The target is a bacterial peptidase: MNPMLVSRFRRILALLESAETLEDMNLPGLCLHQLKGNRRGTWAVKVSGNWHVTFRLKEGDIIDVDYEDYH

The starting nanobody, numbered sequentially along its chain: QVQLAETGGGLVQPGGARTLSCAASESISGLESMGWYRQAPGKPRELVAEINLLGETNYGDSLKGRFTISRDNAANTVNLQMNNLAPEDTALYYCNAEDGRIRSGRTYWGQGTQVTVSS

Modelled complex:
Amino acid sequence: MNPMLVSRFRRILALLESAETLEDMNLPGLCLHQLKGNRRGTWAVKVSGNWHVTFRLKEGDIIDVDYEDYH
Amino acid sequence: QVQLAETGGGLVQPGGARTLSCAASESISGLESMGWYRQAPGKPRELVAEINLLGETNYGDSLKGRFTISRDNAANTVNLQMNNLAPEDTALYYCNAEDGRIRSGRTYWGQGTQVTVSS
Repeated sequence: MNPMLVSRFRRILALLESAETLEDMNLPGLCLHQLKGNRRGTWAVKVSGNWHVTFRLKEGDIIDVDYEDYH
Repeated sequence: QVQLAETGGGLVQPGGARTLSCAASESISGLESMGWYRQAPGKPRELVAEINLLGETNYGDSLKGRFTISRDNAANTVNLQMNNLAPEDTALYYCNAEDGRIRSGRTYWGQGTQVTVSS
């Protein structure tokens, strides 16, 4: 993984760790959005280029954290 | 803890319209989502409509086009406009909210409001 992606990924993980609400993730540049269709309920933020961190919020827990390349 | 209060239920004639309102006890701007579910006797509860913190909406498969969900953050309410009502829309309608708080968030339900469409 290139160093710039690693740095941005770490910043996003730190934000997930420190955030108190989902709204805290609604920052310029992160492009917070919810996935559609059968993935409804999954949230995503932009890391860099087409790469995103996806996650769900369930009963107060951030779960199913993943790193996805959007095409 | 978020408390939800539904209003707007009642008896309505076929083809008629009705607006349900759900008032939240706290600001709704931070909630992950709010929406409406309904349950007719002997049937499972089903999604009617929901709206997330970004204003994006989702509707139950058979309800598209007749029902519209909207959110009024200033009034702390979520509204469901129901048009062209039919007897099969008769149900107890529940307001639902998913809290956007991390580590302490919960799912909330209202008590329900009855909508009855007379044949």

All structures and binding effects here come from building and scoring computer models, not from measurement.

The first variant is I102L, in CDR3. I102 rests against the target's A19, E20, T21 and I62, with a backbone hydrogen bond to E20. The swap underperforms in silico, so the start remains the parent sequence. Leucine keeps those contacts and also reaches target L22 and L57, so the contacts alone don't explain the loss.

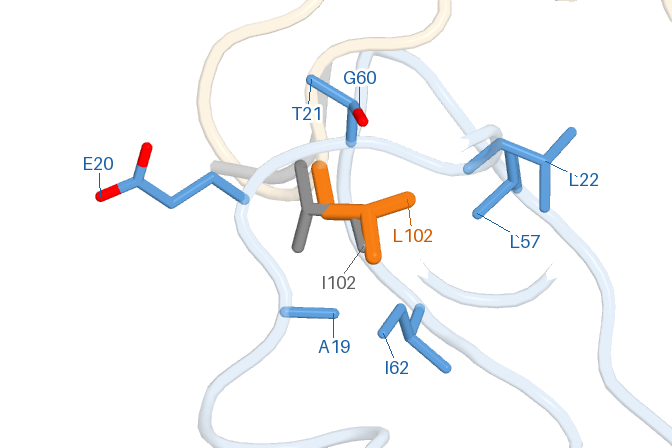
I102L, with the old side chain gray, the new one orange, and target residues including A19, T21 and I62 blue. Only one of the repeated predictions is pictured each time, with dashes for its possible hydrogen bonds; the description keeps to bonds found in a majority of the models.

G100L replaces a CDR3 glycine whose backbone hydrogen-bonds to that of target L22. Predicted affinity falls sharply, and the nanobody can't be placed reliably. With its present neighbors, the loop may struggle to accommodate a large side chain.

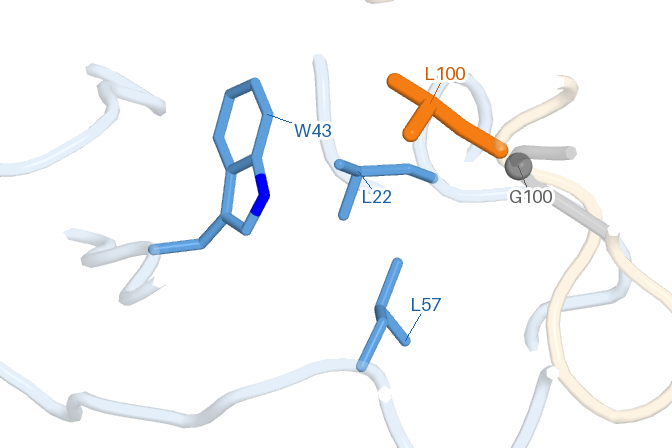
G100L beside target L22, W43 and L57.

G100M puts a flexible, unbranched side chain on the same backbone partner of target L22. It scores far below the parent sequence, again without a trustworthy pose. Extra flexibility apparently isn't enough in this setting.

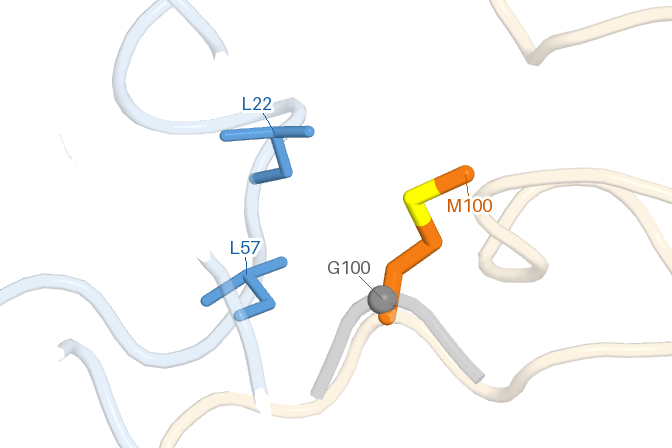
G100M with target L22 and L57.

L54I/D99N/R103F changes two loops. In CDR2, L54 lies against target H33 and W43. In CDR3, D99 grazes target L57, and R103 hydrogen-bonds to the target backbone at A19 and G60. The trio is predicted to be very harmful, and its placement is uncertain. Phenylalanine can't donate arginine's side-chain hydrogen bonds, though any of the swaps could be responsible.

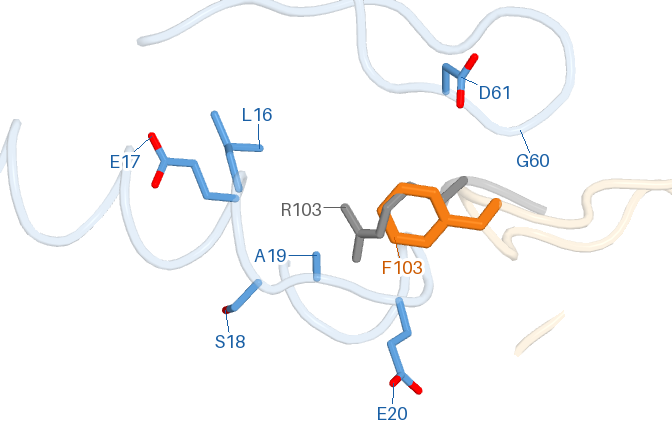
R103F near target E17, A19 and G60.

L53F enlarges a CDR2 residue that leans on target L22 and W43. Predicted affinity falls. No dependable pose emerges to show why the ring does worse here.

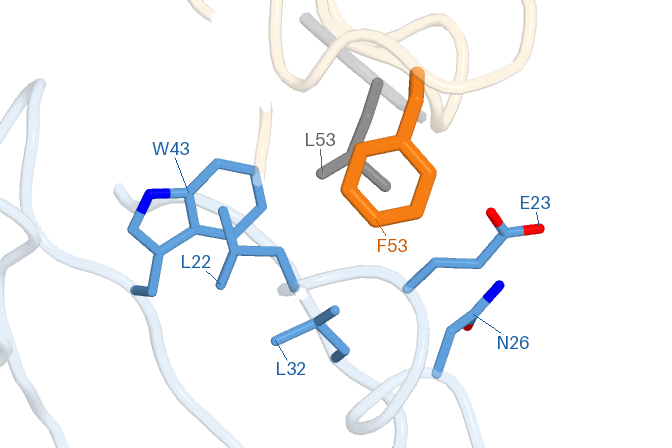
L53F among target L22, E23 and W43.

Next is G30N/E32Y/N58F. In CDR1, G30 brushes target E23, while E32 touches target L22, W43 and L57 and hydrogen-bonds to W43. N58, in CDR2, meets target R40. The set is predicted to be neutral and isn't kept. N30 finds no lasting partner, Y32 keeps its neighbors without the hydrogen bond, and F58 spreads across target Q34, K36 and R40. That broader contact may offset losses such as binder E56's salt bridge to K36.

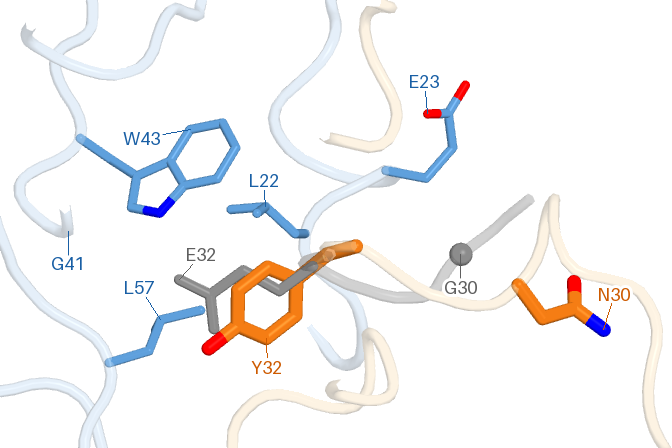
E32Y and G30N with target L22, E23 and W43.

E32R/N58D/G105N alters the same contacts with target W43 and R40, plus a CDR3 glycine that bonds to the backbone of target G60. It scores level with the parent sequence, which stays. R32 loses the W43 hydrogen bond, and N105 exchanges its backbone bond for contact with target E59. D58 gains a salt bridge to R40 while binder E56 loses its own to target K36, so the changes plausibly cancel.

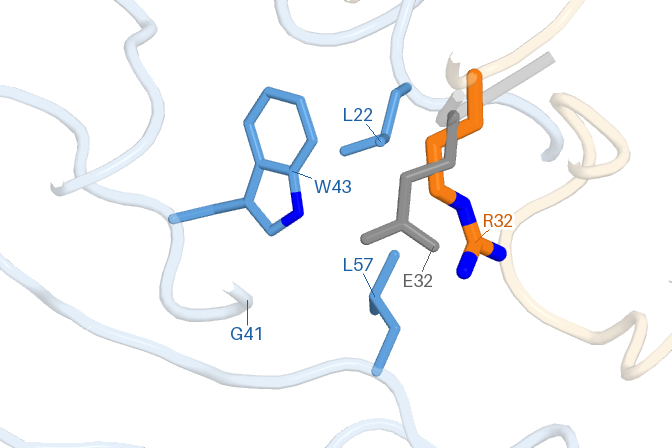
E32R beside target L22, W43 and L57.

E32Y alone replaces the glutamate hydrogen-bonded to target W43. It underperforms badly in silico, with no clear docking position. Since the swap was tolerated alongside G30N/N58F, its effect seems to depend on the surrounding sequence.

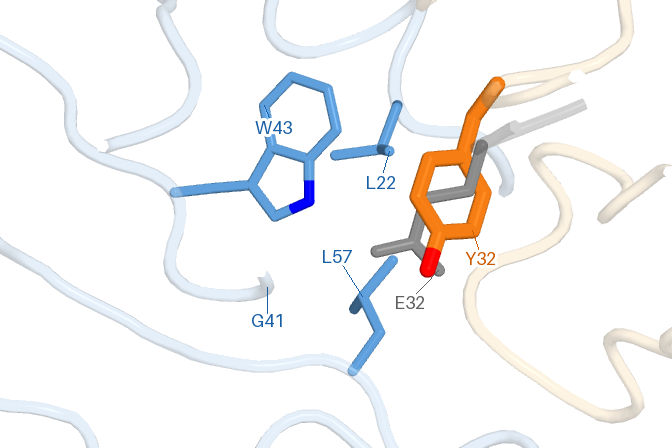
E32Y near target L22, G41, W43 and L57.

R101Q removes a CDR3 charge that only skims target E20, T21, L57 and G60. The swap is predicted to be deleterious, and the pose is unresolved. Arginine may offer a longer-range attraction to acidic residues such as E20.

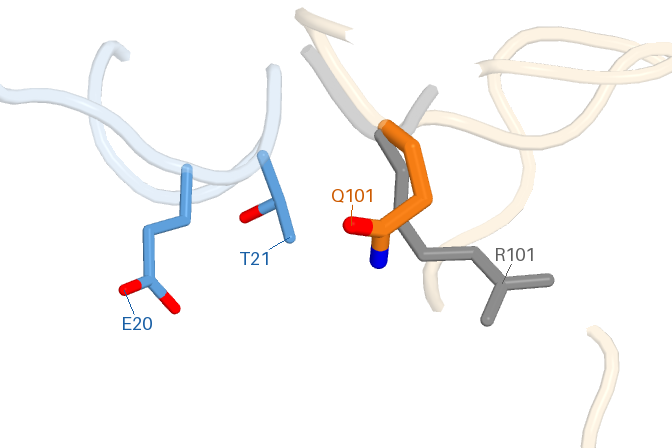
R101Q with target E20 and T21.

L53F/N58F/G100M combines swaps at L53, which touches target L22 and W43, at N58, beside target R40, and at G100, bonded to L22's backbone. Predicted affinity rises greatly, and this becomes the parent sequence. F53 adds target E23, F58 covers target Q34, K36 and R40, and M100 reaches target T21 and E23 while keeping its backbone bond. The binder's Y37 and L47 also engage R40, although its E32 and N52 lose hydrogen bonds.

Aromatic rings can lie along the hydrocarbon stems of lysine and arginine, which may explain F58's fit. Still, L53F and G100M each scored worse alone, and N58F came in a neutral set. The larger side chains probably work together to settle a slightly different fit.

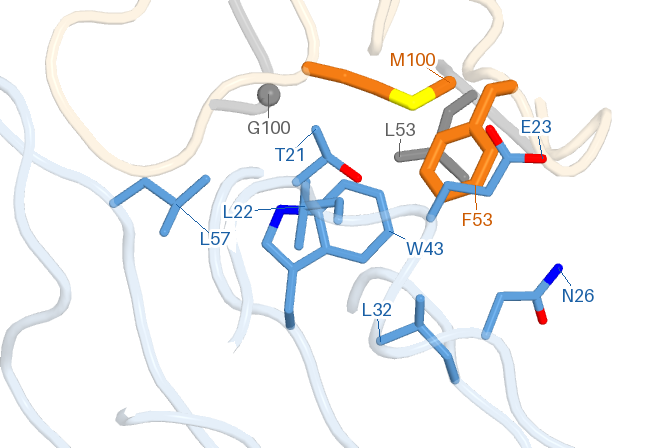
L53F and G100M among target T21, L22, E23 and W43.

On this new parent sequence, E32H/L54E/R101S changes E32, against target L22 and W43, L54, against target L32, and R101, in light contact with target E20 and T21. The variant scores far lower and can't be positioned with confidence. Putting a charge beside a target leucine may be costly, as may losing R101 again.

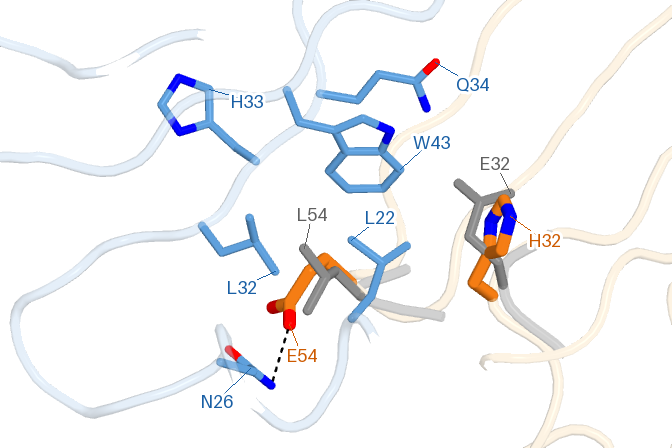
E32H and L54E near target L22, L32 and W43.

In T57D/M100S/I102A, T57 hydrogen-bonds through its backbone to target K36. M100 touches target T21 and E23, and I102 nestles among target A19, E20, T21, L57 and I62. The combination is predicted to be strongly deleterious. D57 and A102 keep their backbone bonds, but alanine loses the packing, and S100 merely grazes L57, without the bond to target L22. Stripping hydrophobic bulk from CDR3 is the likely cost.

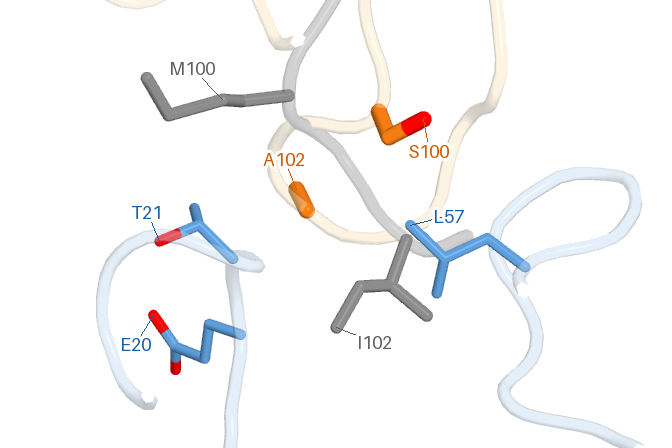
I102A and M100S with target E20, T21 and L57, the old binder laid onto the new pose.

R103D reverses the charge of a residue that now hydrogen-bonds to the target backbone at L16, E17 and A19 and touches G60. Predicted affinity falls steeply, leaving no reliable pose. Aspartate is short and can't donate hydrogen bonds to backbone carbonyls, and the acidic neighborhood may repel it.

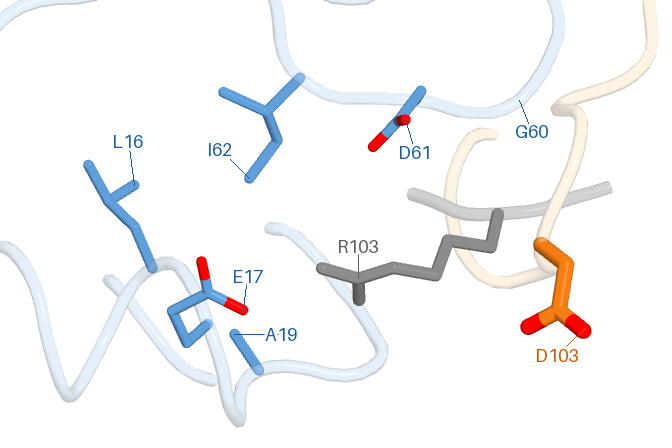
R103D laid onto the earlier design's pose, near target L16, E17, A19 and G60.

E32I/E56D/F58D changes E32, beside target L22 and W43, and two CDR2 residues. E56 touches target H33 and bonds to Q34's backbone, while F58 spans target Q34, K36 and R40. The variant underperforms by a wide margin in silico. I32 holds the same contacts, but D56 hardly reaches Q34 and D58 retains only R40. The shorter CDR2 side chains probably leave too much of this surface uncovered.

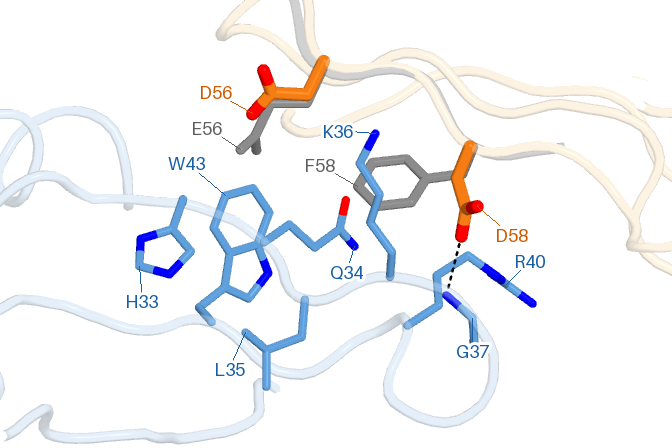
F58D and E56D beside target H33, Q34, K36 and R40.

N52T/L54Y/F58Y stays within CDR2, where N52 meets target W43, L54 meets target L32, and F58 lies over target Q34, K36 and R40. It is predicted to be highly harmful. The tyrosines might crowd the interface, but without a credible pose the cause stays open.

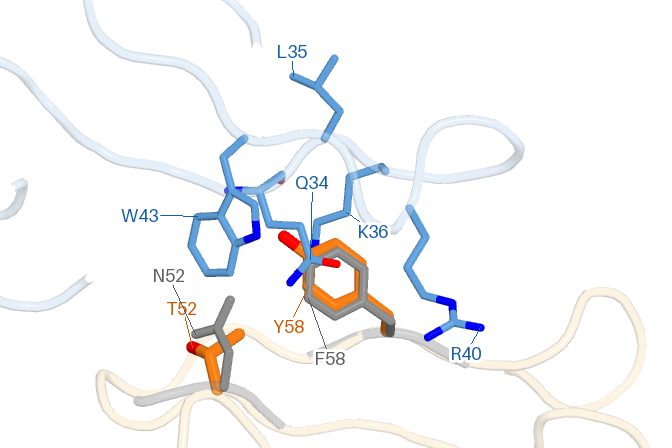
F58Y and N52T laid onto the earlier design's pose, with target Q34, K36, R40 and W43.

F58H changes only the ring over target Q34, K36 and R40. It scores below the parent sequence. Histidine keeps those partners and even adds a hydrogen bond to the backbone of target L35, so lost contacts aren't the explanation. A larger, less polar ring may simply suit this patch better.

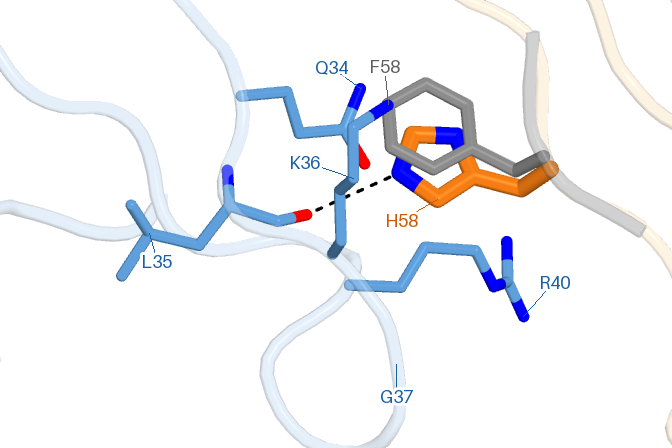
F58H among target Q34, L35, K36 and R40.

E32Y returns, now replacing a glutamate that touches target L22 and W43 but no longer hydrogen-bonds to W43. The variant outperforms the parent sequence in silico and is kept. Y32 itself makes no consistent target contact. Binder L54 gains target N26 and W43, while M100 moves from target T21 and E23 to L57, which I102 releases. The benefit therefore looks indirect, perhaps a resettling of the loops that the starting sequence didn't allow.

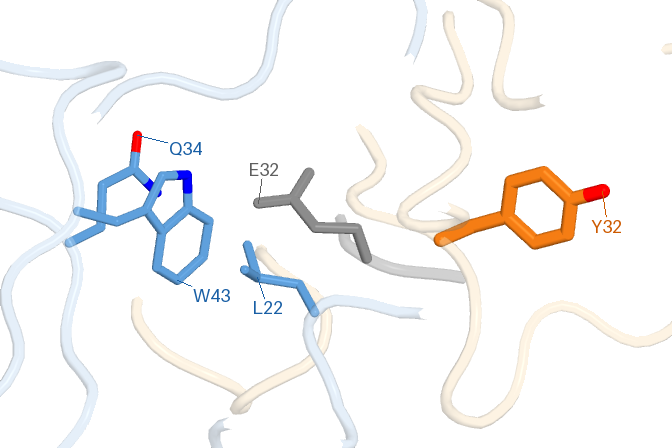
E32Y with target L22, Q34 and W43.

The best design overall carries E32Y/L53F/N58F/G100M: QVQLAETGGGLVQPGGARTLSCAASESISGLYSMGWYRQAPGKPRELVAEINFLGETFYGDSLKGRFTISRDNAANTVNLQMNNLAPEDTALYYCNAEDMRIRSGRTYWGQGTQVTVSS

It scores far above the start, and its interface is predicted with moderate confidence.

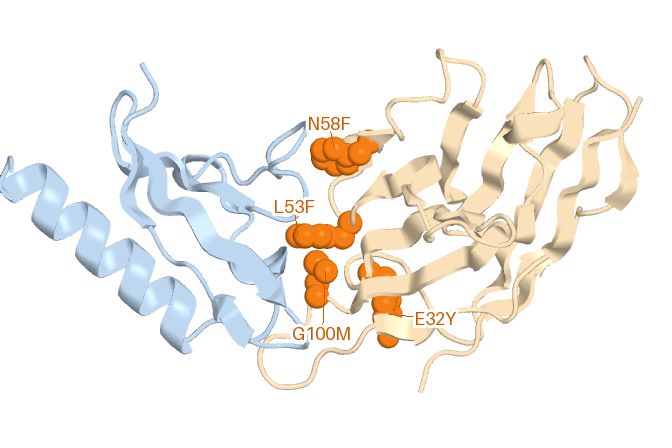
The whole final complex, with the target pale blue, the binder pale orange, and side chains that differ from the start as orange spheres.

The predictions favor a binder that holds this target mainly through CDR2 and CDR3. In CDR2, that means hydrophobic F53 and L54 around target W43, and phenylalanine at 58 across target Q34, K36 and R40. Polar contacts frame them: binder E50 forms a salt bridge with R40, and E56 reaches Q34's backbone. In CDR3, the models favor M100 and I102, which combine hydrophobic packing with backbone bonds to target L22 and E20. They also prefer arginine at 101 and at 103, where it bonds to the backbone of target A19.

The changes to avoid, by these predictions, are removing those arginines, shrinking 100 and 102 together, and trading F58 for something smaller and more polar. Context matters throughout: F53, M100 and Y32 each score worse alone on the starting sequence. The first two are favored together with F58, and tyrosine at 32 is predicted to help once that trio is in place.